A three-helix minibinder against a TIL domain-containing protein

The target is a TIL domain-containing protein from the beetle *Zophobas morio*, and the sequence shown may be only one domain of it. TIL domains are small, cysteine-rich folds often found in protease inhibitors.

Target sequence: MDYKFILFLILFSIIWKTSTAIECGENEEPTDCLDPCLPTCLQPYHVTCNFFVCNEGCQCKPGFLRSGPGESCIAPTECGAYCLENQEYTSCGSECPDTCTLRNQKCTDNCVMGCYCKKNYILDWLMGECILEESCFLAS

The binder is a minibinder of 68 residues, built from three helices.

Starting binder sequence: MTAQETLKILMERLEKKRDKLSADELKERFHRIMSYLYENYDMSEEEKEEILKIFKDFVEEQIKIKEQ

The two are predicted to dock like this:
């Protein structure tokens, strides 16, 4: 690991920690390492982002998720009001829906509540939208 | 396709959608796309740094344009 890269990460963390204490909103809690790819109603399944720097921030308390990026933390049963065009709410969606680049993934049979692509649409995961399959530009 | 070619396509698509996406949504896409490139392309550390700078500068520029 490069000394300069390590020093950059340390300095960035120190600057962030010397900020004024973060007051979190309703259904939020502070965290020392906010994951920028936490689930939302619009993409309720877990997405691993391997690229980010830990920053202090506010995340939803257990049992809640944001209605969309940067929006309020709400109960998953309330996600339906926030679904976008070409999405629909389901109480039992996949943890690993098909995307333009990843098909037939194996994951647990757990149900996930949130917004999923309507029939005949597929998730363009990188752009975060449900599109017709023929519109995929990075098909697998 | 190379990582740079893939990034160019994704940046063009993001630019077209800039006005429909919030700044927070653009930042989320930045993290997803960077993670995708790091996971799916065999890049040197120098190439990773170059890609990071290009895409970081692009996203910051798109957010600036939205605020004007």

The site on the target is made mostly of loops. One part holds P36, C37, T40, Q43 and the run from V47 to F52; another holds P69 and G70; a third runs from D124 to E129. Much of this surface is greasy (P36, F51, F52, P69, W125, L126, M127), with acidic residues at D124 and E129. In the starting design, the binder's helix 1 faces L126, M127, the two acids and nearby F137, while its helix 2 crosses the rest. Every structure and every binding outcome described here is computed by a structure prediction model that scores the interface; none has been measured. Each variant is compared with the parent, meaning the best design so far.

The first variant combines R32N, Y38E and E39F, all on helix 2 of the binder. In the parent, R32 hydrogen-bonds to target Q43 and to the backbone of W125 and lies against W125; Y38 rests on F51; E39 hydrogen-bonds to N50. The effect of the three changes on binding, judged against the parent, is predicted to be a large reduction. None of the new side chains settles into a reliable position. A likely reason is that a charged glutamate replaces an aromatic ring beside greasy F51, though the three changes cannot be separated. The parent stays as it is.

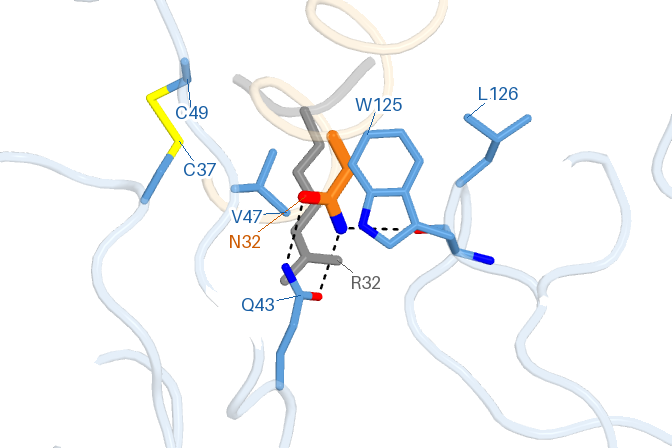
Close-up of R32N, with the old side chain in gray, the new one in orange and target residues including Q43, W125 and L126 in blue. The close-ups each come from a single predicted structure, whose polar contacts are dashed; only those that persist from model to model count as bonds in the text.

The next variant pairs D24E with Y36L, again on helix 2. D24 sits against P69 and G70, and Y36 covers L126. The D24E, Y36L variant is predicted to show weaker binding than the parent, which is kept. The model places neither new residue with confidence. Leucine lacks tyrosine's aromatic ring, which may leave L126 less well covered, but the share owed to D24E is unknown.

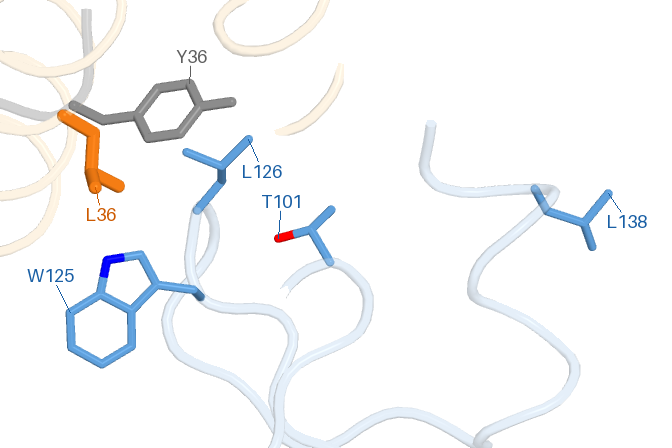
Close-up of Y36L, with target residues T101, W125, L126 and L138.

Three changes come together in T6L, R29Y and Y38V. T6, on helix 1, is only marginally near L138. R29, on helix 2, hydrogen-bonds to the backbone of M127 and packs against that residue, and Y38 rests on F51. If T6L, R29Y and Y38V are made, binding to the target is predicted to be much poorer, so the parent does not change. No dependable contacts can be read for the new residues. Tyrosine at 29 gives up arginine's positive charge, and valine at 38 is smaller than tyrosine; either could contribute.

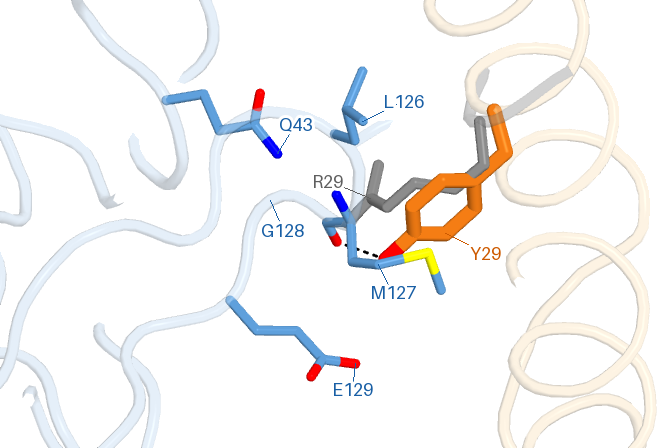
Close-up of R29Y, with target residues Q43, L126, M127, G128 and E129.

R13K is a single change on helix 1. R13 forms salt bridges with D124 and E129 and also lies against M127 and F137. Variant R13K is annotated, by prediction, as affinity-preserving, and the parent is retained. K13 keeps its contacts with M127 and F137, but the salt bridges no longer appear. Lysine carries the same positive charge, which probably still suits this acidic patch.

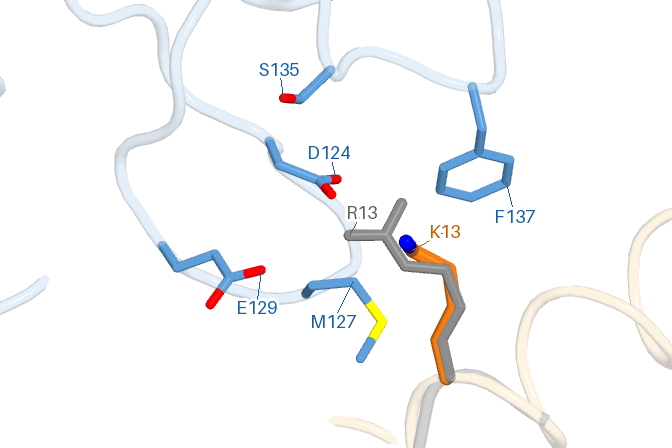
Close-up of R13K, with target residues D124, M127, E129, S135 and F137.

L10V and D24Y are made together. L10, on helix 1, packs against L126; D24, on helix 2, sits against P69 and G70. The effect of L10V and D24Y on binding, judged against the parent, is predicted to be a reduction, and neither is carried forward. Both new side chains are left without a trustworthy placement. Valine is shorter than leucine and may fill the space over L126 less well, but D24Y could equally be at fault.

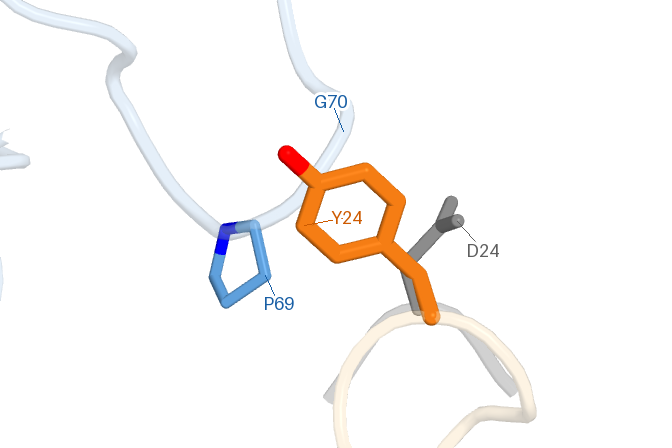
Close-up of D24Y, with target residues P69 and G70.

Another variant joins L10M, H31Y and E49K. L10 packs against L126, H31 on helix 2 touches P36, and E49 on helix 3 has no lasting contact with the target. The L10M, H31Y, E49K variant is predicted to show binding on par with the parent, which remains in place. M10 reaches both L126 and F137, and Y31 touches P36, F51 and F52, while K49 still touches nothing. The greasy surface seems to accept both larger contacts, yet they bring no predicted gain.

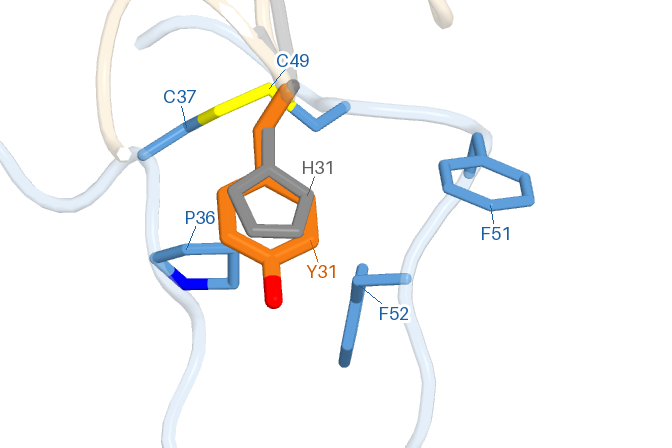
Close-up of H31Y, with target residues P36, C37, C49, F51 and F52.

E28Q is a single change on helix 2, where E28 comes only marginally close to P36 and P69. If E28Q is made, binding to the target is predicted to be comparable, and the parent carries on unchanged. Q28 now rests on P69. Losing a negative charge probably matters little here because the neighboring prolines offer it no charged partner.

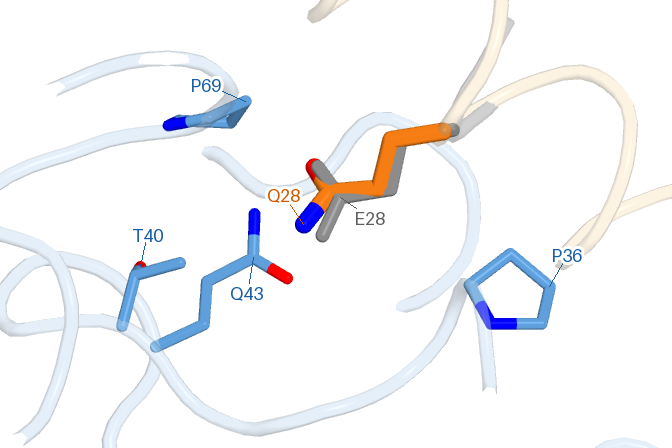
Close-up of E28Q, with target residues P36, T40, Q43 and P69.

H31L, R32G and E39F are combined on helix 2. H31 touches P36; R32 bonds to Q43 and to the backbone of W125, against which it also packs; E39 bonds to N50. Variant H31L, R32G, E39F is annotated, by prediction, as strongly affinity-lowering, and the parent stands. The new residues have no well-defined contacts. Glycine has no side chain with which to replace arginine's contacts, a plausible cause, although the other two changes may share it.

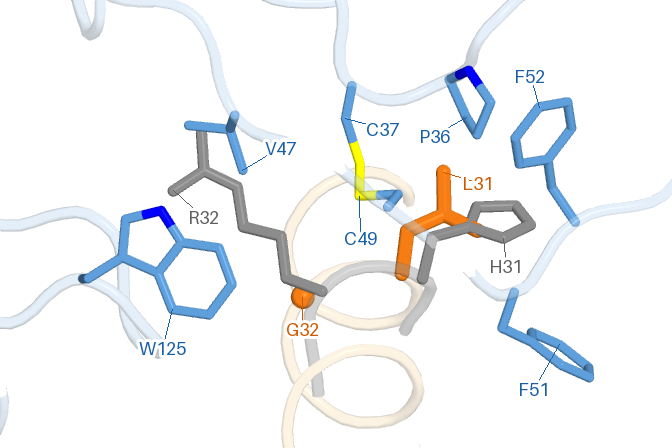
H31L and R32G laid onto the earlier design's pose, with target residues including P36, F51, F52 and W125.

I9P and L21Y are made together. I9, on helix 1, packs against F137, and L21, in the loop between helices 1 and 2, has no steady contact with the target. The effect of I9P and L21Y on binding, judged against the parent, is predicted to be an improvement, so both are carried forward. P9 loses F137, while Y21 packs against M127 and hydrogen-bonds to its backbone and to E129. R32 now touches L126 but no longer bonds to the backbone of W125. Tyrosine can offer both a ring and a hydroxyl, which may help at this spot, though I9P is not ruled out as the source.

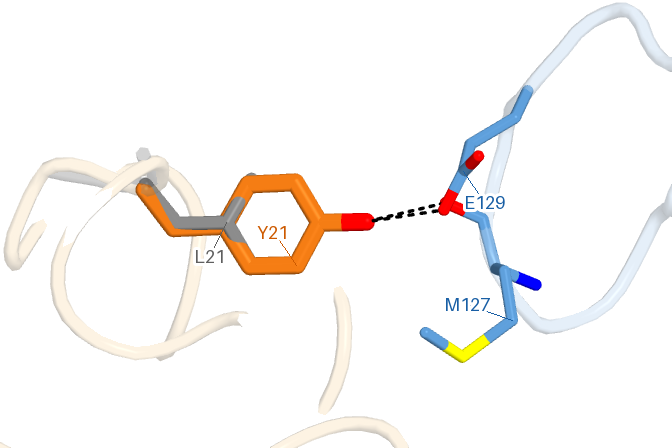
Close-up of L21Y, with target residues M127 and E129.

F55L is a single change on helix 3, at a position with no steady contact with the target. The F55L variant is predicted to show weaker binding than the parent, which is kept with P9 and Y21. L55 is not placed with confidence. Contacts with the target do not explain this result, since F55 had none to lose.

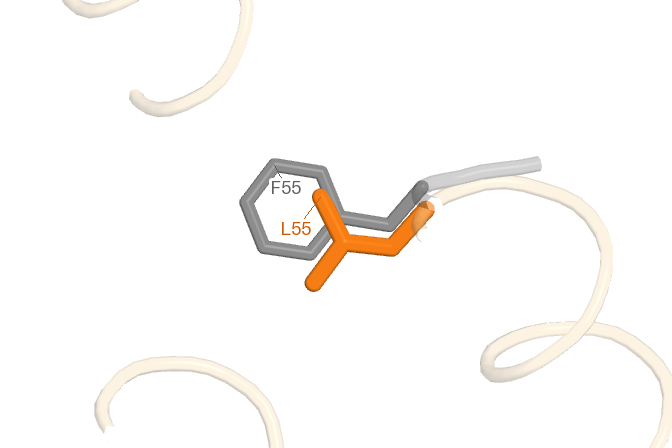
Close-up of F55L, where no target residue is close enough to be drawn.

Y21H, D24K and R29A are made together. Y21 has its contacts with M127 and E129, D24 sits against P69 and G70, and R29 bonds to the backbone of M127 and packs against that residue. If Y21H, D24K and R29A are made, binding to the target is predicted to be much poorer, and the parent is untouched. The model commits to no position for any of the three. Alanine is too small and nonpolar to stand in for arginine, which may account for part of the loss.

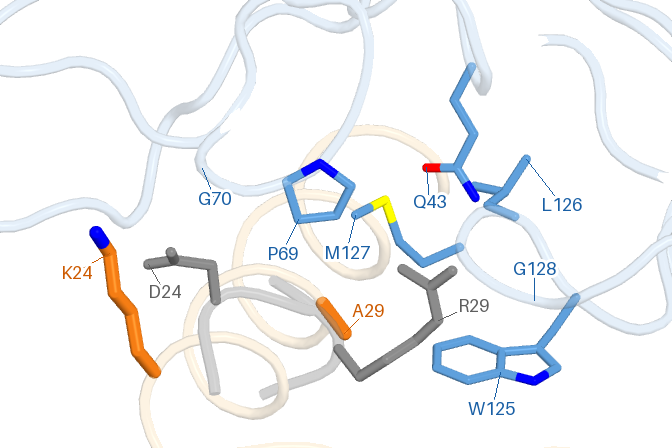
Close-up of R29A and D24K, with target residues including Q43, P69, G70, L126 and M127.

L10V, L14F and H31M form another set. L10 packs against L126, L14 on helix 1 against M127, and H31 against P36 and F52. Variant L10V, L14F, H31M is annotated, by prediction, as strongly affinity-lowering, and the parent is unaltered. Where the new side chains would lie is unclear. All three are nonpolar, so size is a likelier problem than polarity: phenylalanine, for one, may be too bulky at 14.

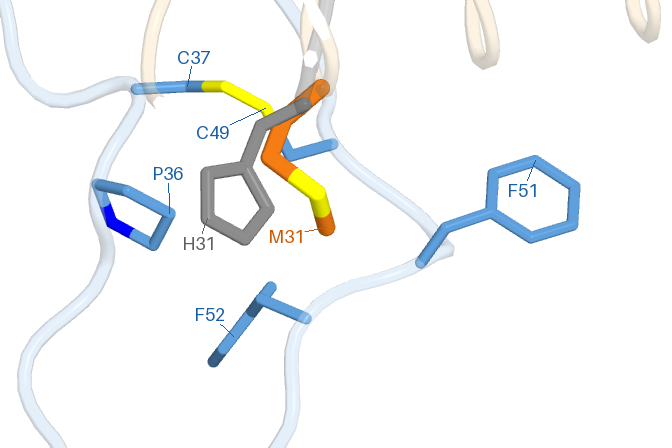
Close-up of H31M, with target residues P36, C37, C49, F51 and F52.

L14N changes one residue, the helix 1 leucine that packs against M127. The effect of L14N on binding, judged against the parent, is predicted to be a large reduction, and L14 is kept. N14 has no reliable pose. Asparagine is polar, probably a poor match for greasy M127, and here no other change shares the blame.

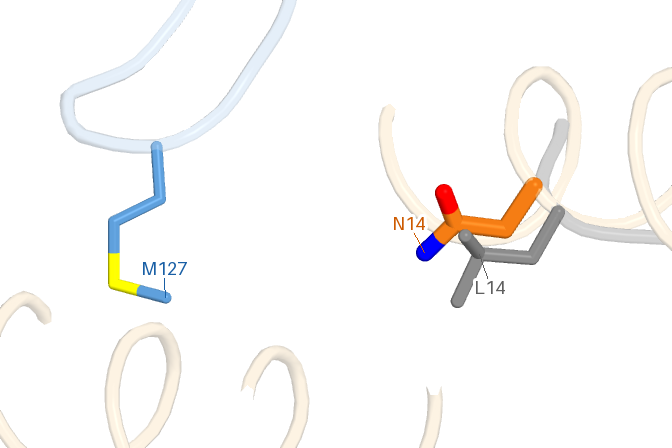
Close-up of L14N, with target residue M127.

L10M and I33Y are made together. L10, on helix 1, and I33, on helix 2, both pack against L126. The L10M, I33Y variant is predicted to show much weaker binding than the parent, which is retained. Neither new residue is placed securely. L10M was part of an earlier variant predicted to match its parent, so suspicion falls on I33Y, whose larger, partly polar side chain may not fit beside L126. That remains unproven.

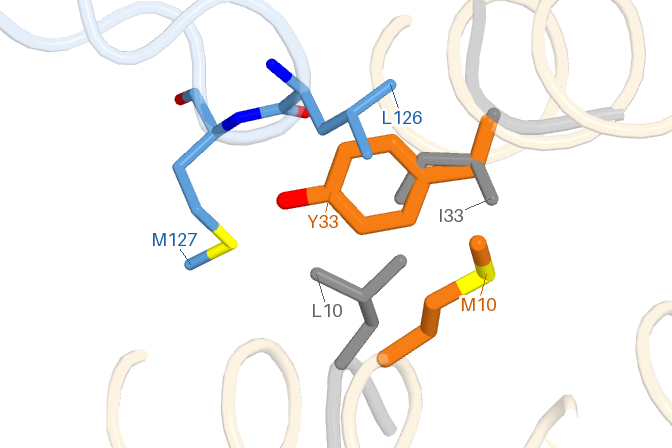
L10M and I33Y laid onto the earlier design's pose, with target residues L126 and M127.

Q4K, Y21L and E25A are combined. Q4, on helix 1, has no steady contact with the target; Y21 has its contacts with M127 and E129; E25, on helix 2, rests on P69. If Q4K, Y21L and E25A are made, binding to the target is predicted to be better, and all three join the parent, with position 21 returning to its original leucine. K4 and L21 have no steady contact, while A25 still touches P69. Elsewhere, R13 gains a salt bridge with E129 and R29 a hydrogen bond to the backbone of G128. These charged and polar contacts may outweigh those lost with Y21, but no single change can claim the gain.

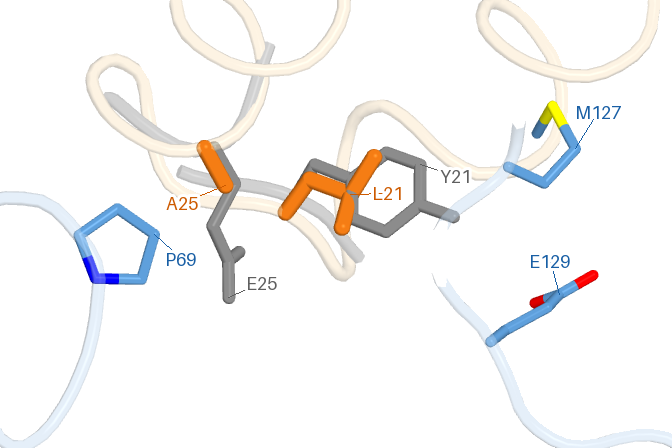
Close-up of Y21L and E25A, with target residues P69, M127 and E129.

L52Q is a single change on helix 3, where L52 packs against F51. Variant L52Q is annotated, by prediction, as affinity-enhancing, and it is carried forward. Q52 still touches F51. R29 now bonds to Q43 and to the backbone of L126 in place of the backbones of M127 and G128, E28 gains contact with P69, and H31 loses a hydrogen bond to the backbone of F51. The contacts both gained and lost leave the cause uncertain, though a polar side chain seems to be tolerated here.

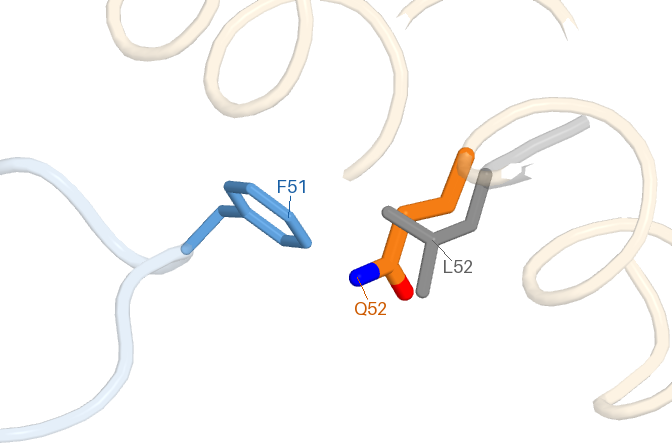
Close-up of L52Q, with target residue F51.

L10Y, R32V and S35Q are made together. L10 packs against L126 and M127; R32 now bonds to the backbone of C37 and packs against that residue; S35, on helix 2, packs against C49 and hydrogen-bonds to N50 and its backbone. The effect of L10Y, R32V and S35Q on binding, judged against the parent, is predicted to be an improvement, and all three are kept. Y10 holds L126 and M127, V32 packs against W125, and Q35 touches T48, C49 and F51 while bonding to the backbone of N50. F30 and Q52 lose contact with F51. Valine's nonpolar side chain suits W125, and glutamine is larger than serine, so either may help; the variant does not show which change matters most.

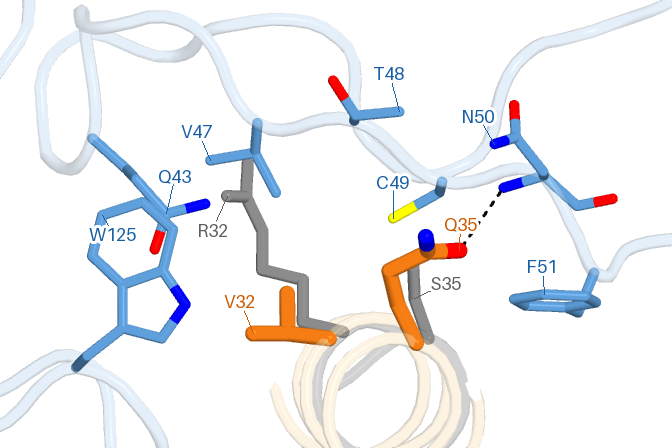
Close-up of S35Q and R32V, with target residues including T48, C49, N50, F51 and W125.

This last parent is the best design overall, with predicted binding far better than that of the starting design. It differs from the start by Q4K, I9P, L10Y, E25A, R32V, S35Q and L52Q.

Final binder sequence: MTAKETLKPYMERLEKKRDKLSADALKERFHVIMQYLYENYDMSEEEKEEIQKIFKDFVEEQIKIKEQ

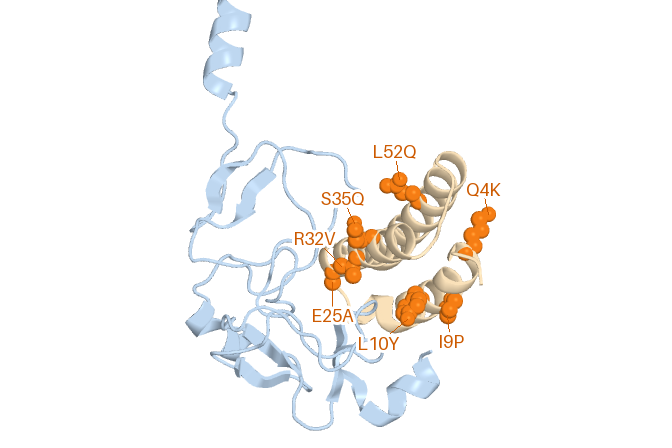
The whole final complex, with the target in pale blue, the binder in pale orange and the side chains that differ from the start as orange spheres.

What the predictions favor for this target is a greasy core with charge at its edge. On helix 1, position 14 should stay leucine against M127: asparagine alone is predicted to cost a great deal, and phenylalanine appears only in a losing set. Position 10 accepts tyrosine over L126 and M127, whereas valine appears only in losing sets. Position 13 appears to want a positive charge near D124 and E129, and lysine is predicted to serve about as well as arginine. K17, also paired with E129, was never varied. Contact with F137 seems dispensable.

On helix 2, the predictions favor keeping R29, I33, Y36 and Y38, which meet the Q43 and W125 to M127 region, L126, L126 again, and F51. Every replacement tried at these positions lost, but always alongside other changes, so the case is suggestive. The same holds for D24 beside P69 and G70, and for E39, where phenylalanine lost twice. Position 25 can be a small alanine. Position 31 tolerates histidine or tyrosine, while leucine and methionine appear only in losing sets. At 32, valine against W125 belongs to a winning set, and asparagine and glycine to losing ones. At 35, glutamine along T48 to F51 looks favorable.

On helix 3, glutamine is preferred to leucine at 52, and F55 is best left alone even though it does not touch the target. The clearest thing to avoid is a polar asparagine at 14; with less certainty, because other changes were always present, the predictions also speak against valine at 10 and the loss of arginine at 29.